A tryptophan on a surface loop was the landmark of this site, offering a broad aromatic face for a binder to lie against. The target was a Bacteroidota protein containing a glycosylhydrolase-like jelly roll fold, and the binder was a helical minibinder of 64 residues. All structures and binding effects here were computed estimates, with no experiment behind them.

Target sequence: MAIEGEWSVQFDQKGRGPKNPIAFTTLQDWSKSENDSVKYFSGHAIYAKSFNFDQAKQGETIMLDLGNLTAIAKVKLNGIAVGGAWIAPFRIDITSVLKAGENKLEISVVNTWVNRLIGDSKLPEAQRKTSLTVNPYKPDSKLQPSGLLGPVKIEVMN

Starting binder: MSEKDIRQYGLYLAQARRKRDRVLNDPDSSEDDRLIARVNYESALLAAEEMMGPEIAAEYRREQ

A model of the two together, with the target as the first chain:
């Protein structure tokens, strides 16, 4: 069962992202955005969406599959932390937290610093947050794919 | 953090380190390649700290 439709995406202000939540009608690579505050964003963003689910049967395991994402994520379902997605495949057992009817899903995605460094390629070396003394990226460096790319799916396992 | 999360976090760090070391240990790597590899590794560490938050990251370091 694919979780389709619009996501509300709130970017963290520390990463100089958009101030207000943005509607993503489709899951998309941040680095392809026409909005520079999304295009170069590095840090934490929260995807929020509700979905409906029928009652799980006895003995079924219900997995949330995040599909493709860069870099890592953590998930809350119905306000309860259900775990992190550190290494592909990005799948999390949500059986014990999933409800019949409406479920509220939050996926926190964190990308790496790479795209922020590309965006800020003029930063003096001494001001970097890493242990490096030189920013090796240039304004024309290739941006890394970023964000939740999906498809996000519910999988029923017996 | 659950035991599964701690194990996957460890695998994530090991993967990031192996990617860096592959470049650093290759005698054909340029200095630019080596610098990018180090930055990519540091970026992976920063992403993990952002995800865990400062309190959880401090606790994990004590357990190392």
């Amino acid at each position: 069962m694919a979780i389709e439709g619009e996501w509300s995406v709130q970017f963290d202000q520390k990463g100089r992202g958009p101030k207000n939540p943005i509607a993503f009608t489709t899951l998309q690579d941040w680095s392809k955005s026409e909005n520079d505050s999304v295009k170069y964003f590095s840090g934490h963003a929260i995807y929020a969406k509700s979905f409906n689910f029928d009652q799980a049967k006895q003995g079924e395991t219900i997995m949330l599959d995040l599909g493709n994402l860069t870099a890592i994520a953590k998930v809350k379902l119905n306000g309860i932390a259900v775990g992190g997605a550190w290494i592909a495949p990005f799948r999390i057992d949500i059986t014990s937290v999933l409800k019949a009817g409406e479920n509220k899903l939050e996926i926190s995605v964190v990308n790496t610093w790479v795209n922020r460094l590309i965006g800020d390629s003029k930063l003096p070396e001494a001001q970097r947050k890493t242990s490096l003394t030189v920013n090796p990226y240039k304004p024309d460096s290739k941006l890394q794919p970023s964000g939740l790319l999906g498809p996000v799916k519910i999988e029923v396992m017996n | 953090m659950s035991e599964k999360d701690i194990r996957q976090y460890g695998l994530y760090l090991a993967q990031a380190r192996r990617k860096r070391d592959r470049v650093l240990n290759d005698p054909d790597s340029s200095e630019d390649d080596r610098l990018i590899a180090r930055v990519n590794y540091e970026s992976a560490l920063l992403a993990a700290e952002e995800m865990m938050g400062p309190e959880i990251a401090a606790e994990y370091r004590r357990e190392q």

That tryptophan was the target's W86. In the starting model it met Q8, Y9 and Y12 from the binder's first helix, and A48, M51 and M52 from its second. The second helix also ran past the target's V110 and W113 to a loop carrying P136 and Y137. Each design was compared with the reference, meaning the best sequence so far, which initially was the starting binder.

Q8→A + I36→T ranked worse. In the reference, Q8 had rested on the target's W86 and I36 on its P136. Both mutations removed side-chain surface, plausibly loosening two separate parts of the interface, but the model could not place this binder reliably.

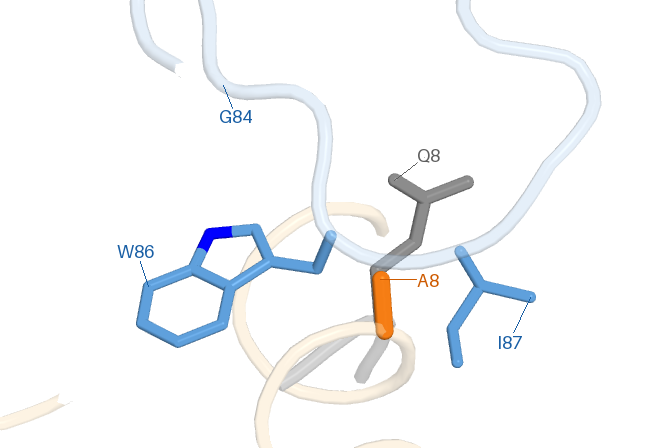
Q8→A near the target's G84, W86 and I87, with the old side chain in gray, the new one in orange and target residues in blue. These views use one predicted model apiece and draw its polar contacts as dashes; the text counts only contacts that most of the models share.

L35→F + E50→H underperformed in silico. L35 had covered the target's V134 and P136, while E50 had lain against H44 and V110, close to the like charge of the target's D12. Histidine should have eased that repulsion, but the pair gave no dependable binding mode, leaving the loss unexplained.

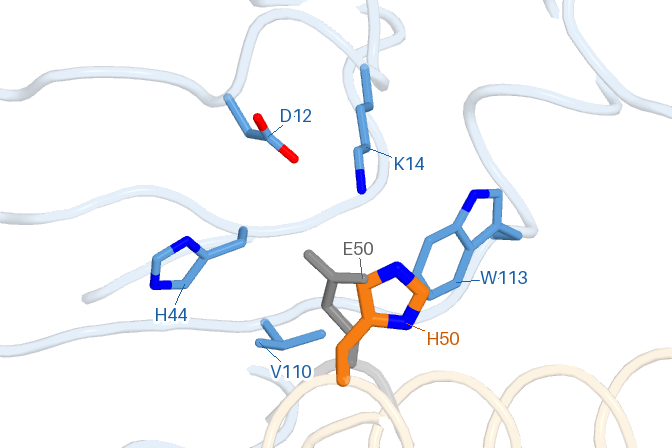
E50→H beside the target's D12, H44 and V110.

Q8→Y + V39→I was less likely to bind, by the model. Both mutations added bulk, one against the target's W86 and the other against P136. Crowding was a possible cause, though the predicted placement was too uncertain to show it.

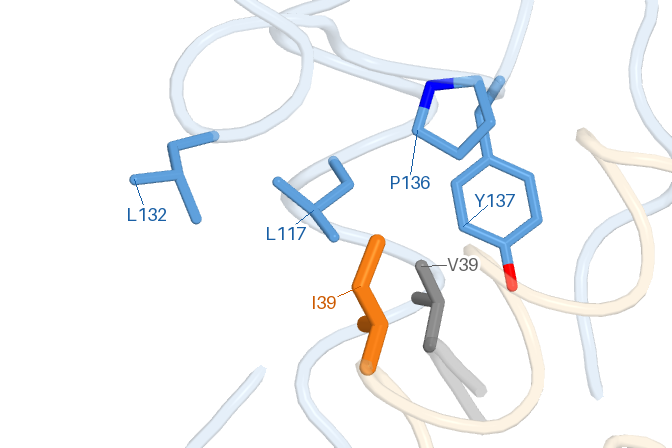
V39→I among the target's L117, L132, P136 and Y137.

Y12→W + A44→L ranked about level with the reference. W12 kept the tyrosine's contacts with the target's I72 and W86 and extended to I87. L44 settled against the target's T112, which alanine had only grazed, and the binder's A47 and M51 picked up V110. There was apparently room for larger side chains, but the extra contact brought no net gain, and neither mutation was kept.

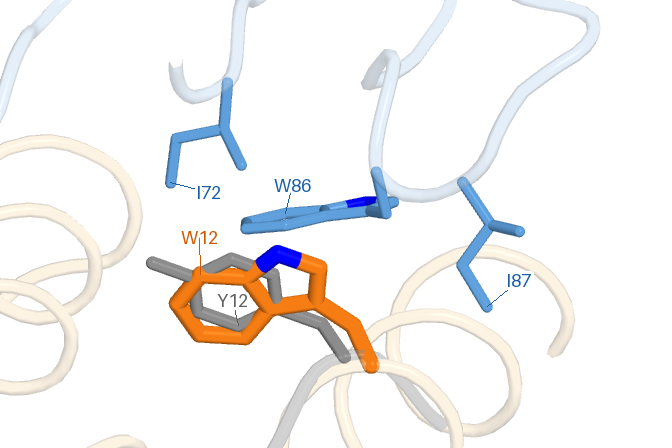
Y12→W against the target's I72, W86 and I87.

R38→W + A48→I was inferior by the score, and its docking was uncertain. R38 had made no lasting contact with the target, whereas A48 had sat directly against W86. A branched isoleucine may not have fitted there, although the new tryptophan could also have contributed.

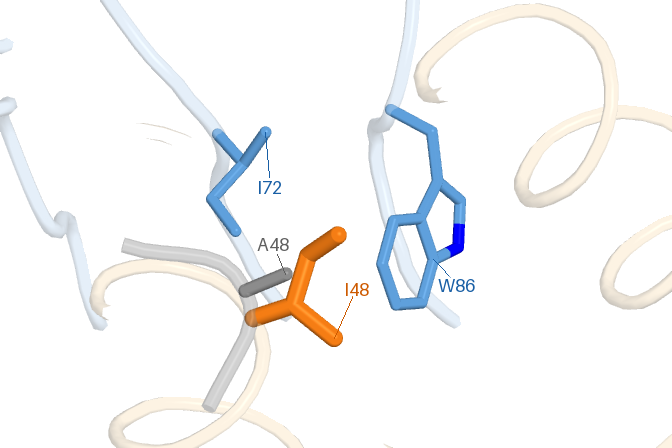
A48→I next to the target's I72 and W86.

L35→I + E42→N left the ranking essentially unchanged. I35 still touched the target's P136 but lost V134, and position 42 had no consistent partner before or after. The V134 contact therefore seemed dispensable in this setting. The starting binder remained the reference.

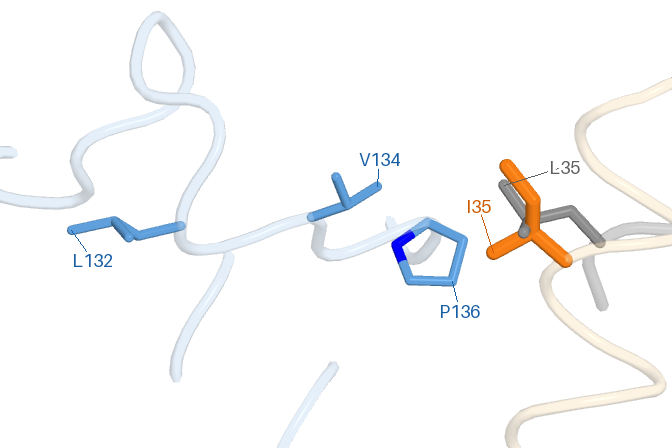
L35→I near the target's L132, V134 and P136.

S43→N + A47→W was predicted to destabilize the complex severely, and no trustworthy arrangement emerged. S43 had been tucked against the target's W113, and A47 had just brushed I72, V110 and N111. Small residues one turn apart often let a helix approach its partner closely, so enlarging both may have held this one away.

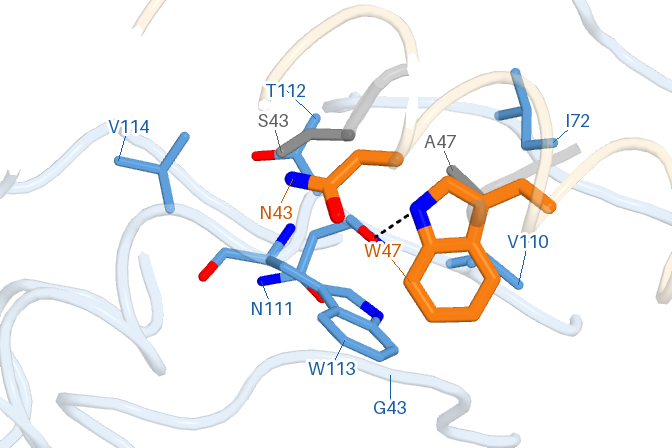
S43→N + A47→W facing the target's I72, V110, N111 and W113.

L35→F + L46→Y ranked worse. F35 retained the target's V134 and P136, and Y46 stayed on W113, so both rings were accommodated locally. Farther along, the binder's M51 gained V110, but A48 lost W86 and E50 moved away from H44 and D12. A small shift of the second helix may have cost more packing than it supplied.

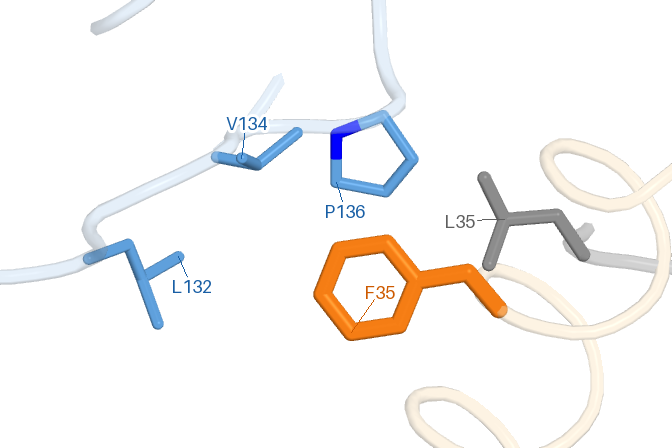
L35→F by the target's L132, V134 and P136.

N40→M + E50→L neither outperformed nor underperformed the reference in silico. M40 traded a hydrogen bond to the target's Y137 for nonpolar contact with V114. L50 removed the charge near D12 and lay against G43, H44 and V110, while the binder's M51 left W86 for the target's S108, V109 and V110. Gains and losses may have cancelled, and the pair was dropped.

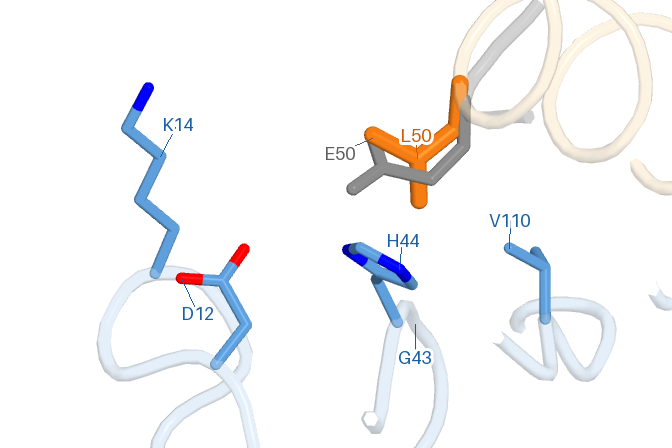
E50→L alongside the target's D12, G43, H44 and V110.

I36→K + M51→L outperformed the reference by a wide margin in silico. K36 kept contact with the target's P136 and added Y137, as a lysine's long hydrocarbon stem can do while its charge stays in water. L51 preserved methionine's contacts with the target's I72, A73, K74 and W86, including the backbone hydrogen bond to K74, and also reached S108 and V110. The branched leucine probably suited this patch of strands well, though the gain could not be divided between the mutations. Both were carried forward in the new reference.

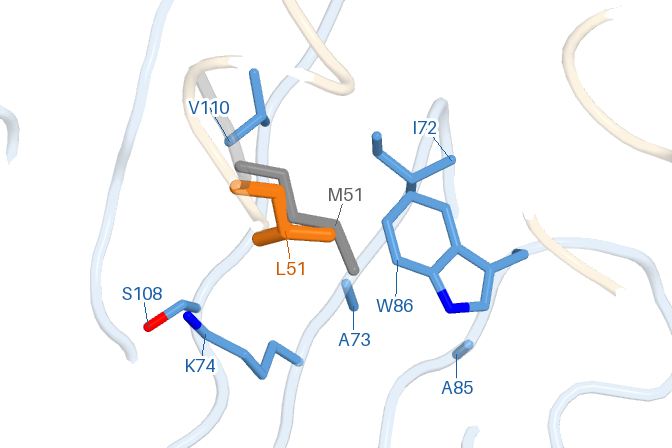
M51→L amid the target's I72, A73, K74, W86, S108 and V110.

D5→N + A47→I was far less likely to bind, by the model, which found no convincing placement. D5 had formed a hydrogen bond to the backbone of the target's G84, something asparagine could in principle also do. A47 had sat just at the surface of I72, V110 and N111. This was another heavy loss involving a larger residue at 47, which suggested tight space without isolating the cause.

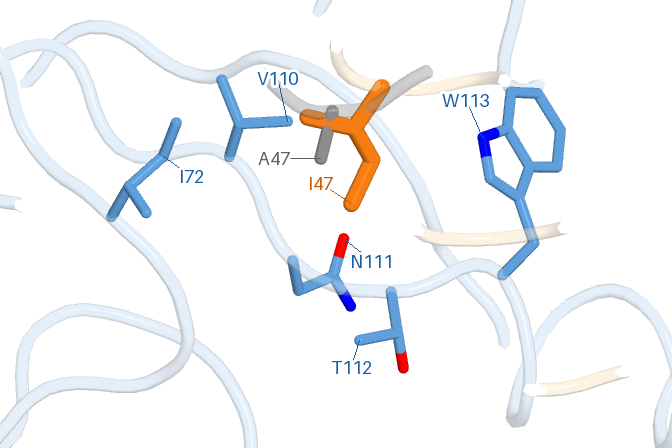
A47→I opposite the target's I72, V110 and N111.

Y12→L + S43→T ranked much worse and could not be docked with confidence. In the current reference, Y12 spanned the target's I72, W86 and I87, while S43 touched T112 and W113 and hydrogen-bonded to the W113 backbone. Leucine gave up the aromatic face that tryptophan had preserved earlier, and threonine added a methyl group at a close approach. Either could have done the damage.

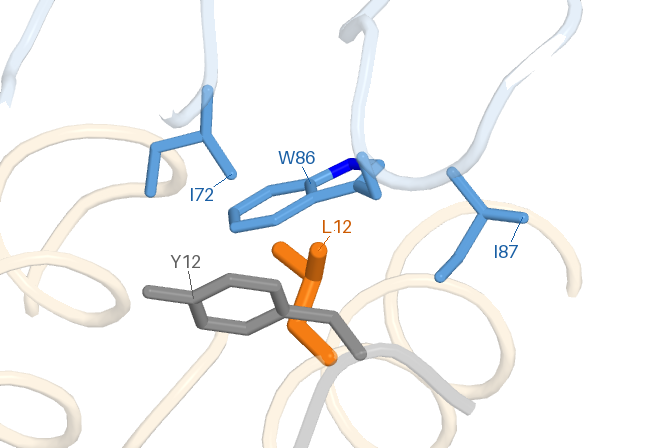
Y12→L, overlaid on the reference's pose, with the target's I72, W86 and I87.

Q8→L + E50→Q was superior by the score and became the reference. L8 lay on the target's G84 and W86, with a backbone hydrogen bond to W86. Q50 kept V110 and shed the repulsion from D12, but lost the contact and hydrogen bond that E50 had by then made with H44.

The binder's first helix also resettled. L11 and Q15 gained W86, Y9 exchanged W86 for a hydrogen bond to the target's A73 backbone, and K4 and D5 lost their bonds to the backbone of R91 and G84. Better nonpolar packing and charge relief were both plausible contributors, although removing that charge had not guaranteed a gain in earlier pairs.

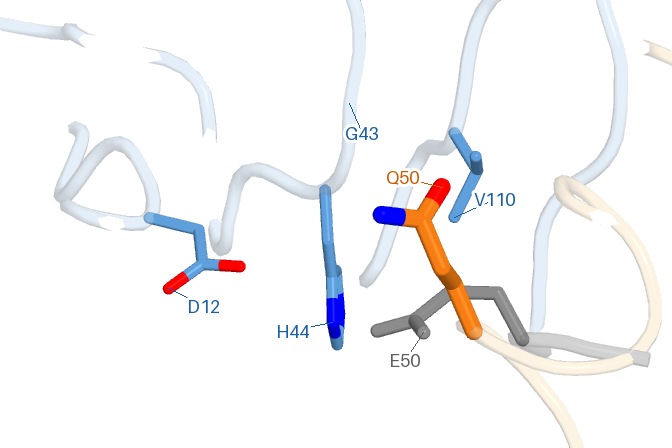
E50→Q near the target's D12, G43, H44 and V110.

L11→E + K36→R made no appreciable difference to the ranking and was not retained. E11 still touched the target's W86, and R36 covered P136 and Y137 as lysine had. Position 11 apparently did not need a hydrophobic side chain.

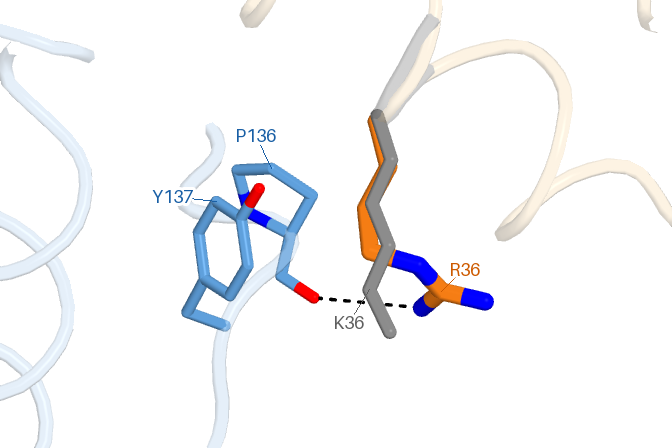
K36→R at the target's P136 and Y137.

L11→I + K36→R underperformed the reference in silico. Again the partners were unchanged, with I11 on the target's W86 and R36 on P136 and Y137. Since the preceding design shared R36, the difference between the two pointed to isoleucine at 11. The contacts did not explain it, though branching next to the backbone may have been awkward there.

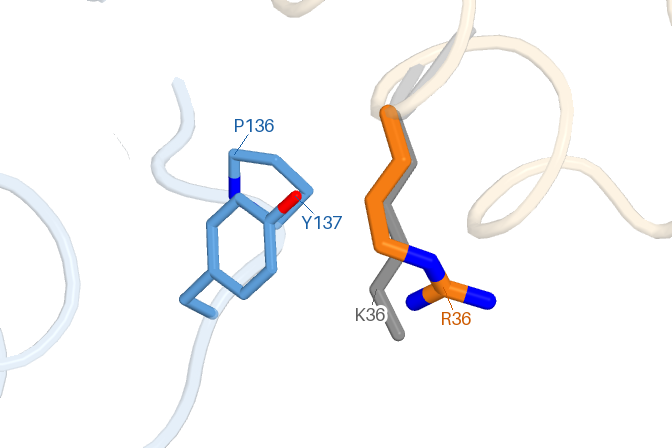
K36→R beside the target's P136 and Y137.

L11→G + L46→D was predicted to stabilize the complex, and both mutations were kept. G11 gave up nearly all of leucine's contact with the target's W86. D46 stayed against W113 and added a hydrogen bond to it, while the binder's V39 and E42 also came into contact with that residue. A carboxylate is a good acceptor for an indole NH, making D46 an attractive explanation, but no design separated it from G11.

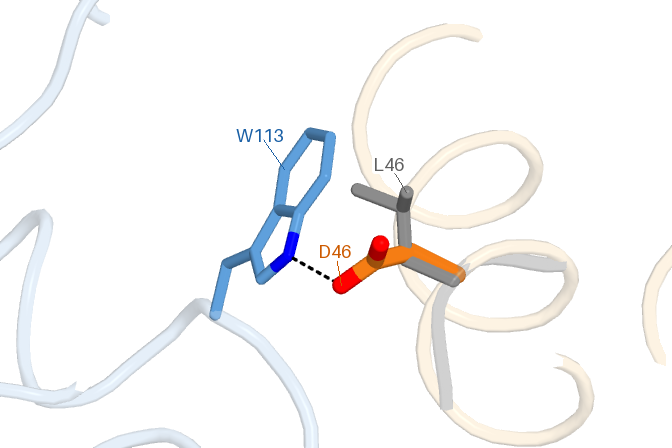
L46→D against the target's W113.

The best design overall thus carried Q8→L + L11→G + I36→K + L46→D + E50→Q + M51→L. It ranked far better than the starting binder, and its interface was predicted with confidence.

Final binder: MSEKDIRLYGGYLAQARRKRDRVLNDPDSSEDDRLKARVNYESALDAAEQLMGPEIAAEYRREQ

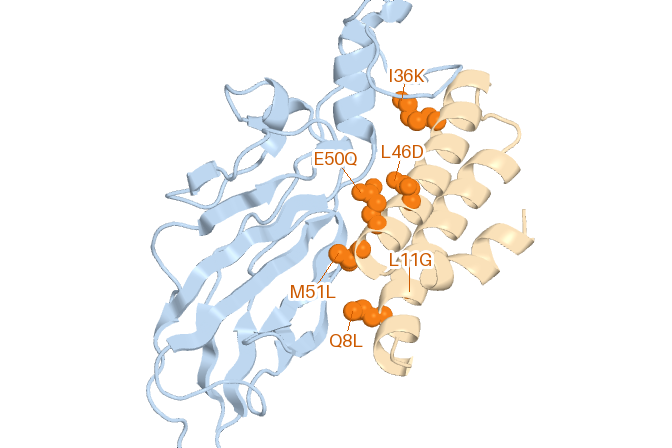
The whole final complex, with the target in pale blue, the binder in pale orange and side chains that differ from the start as orange spheres.

Taken together, the predictions favored a binder that engaged both of the site's tryptophans and the strands between them. Around the target's W86, that meant leucine at binder position 8 and an aromatic residue at 12, with little side chain needed at 11. Over the target's I72, K74, S108 and V110, they favored leucine at 51, next to a neutral glutamine at 50 that avoided repelling D12. At the target's W113, they favored a small serine at 43 and a hydrogen-bond acceptor at 46. The target's P136 and Y137 were served by aliphatic residues at 35 and 39, a long basic residue at 36 and a hydrogen bond from N40.

The changes to avoid, by the model, were larger side chains at 43, 47 and perhaps 48, loss of the ring at 12, phenylalanine at 35, alanine or tyrosine at 8, and isoleucine at 11. Since mutations came in pairs, most of these preferences remained inferences about individual positions.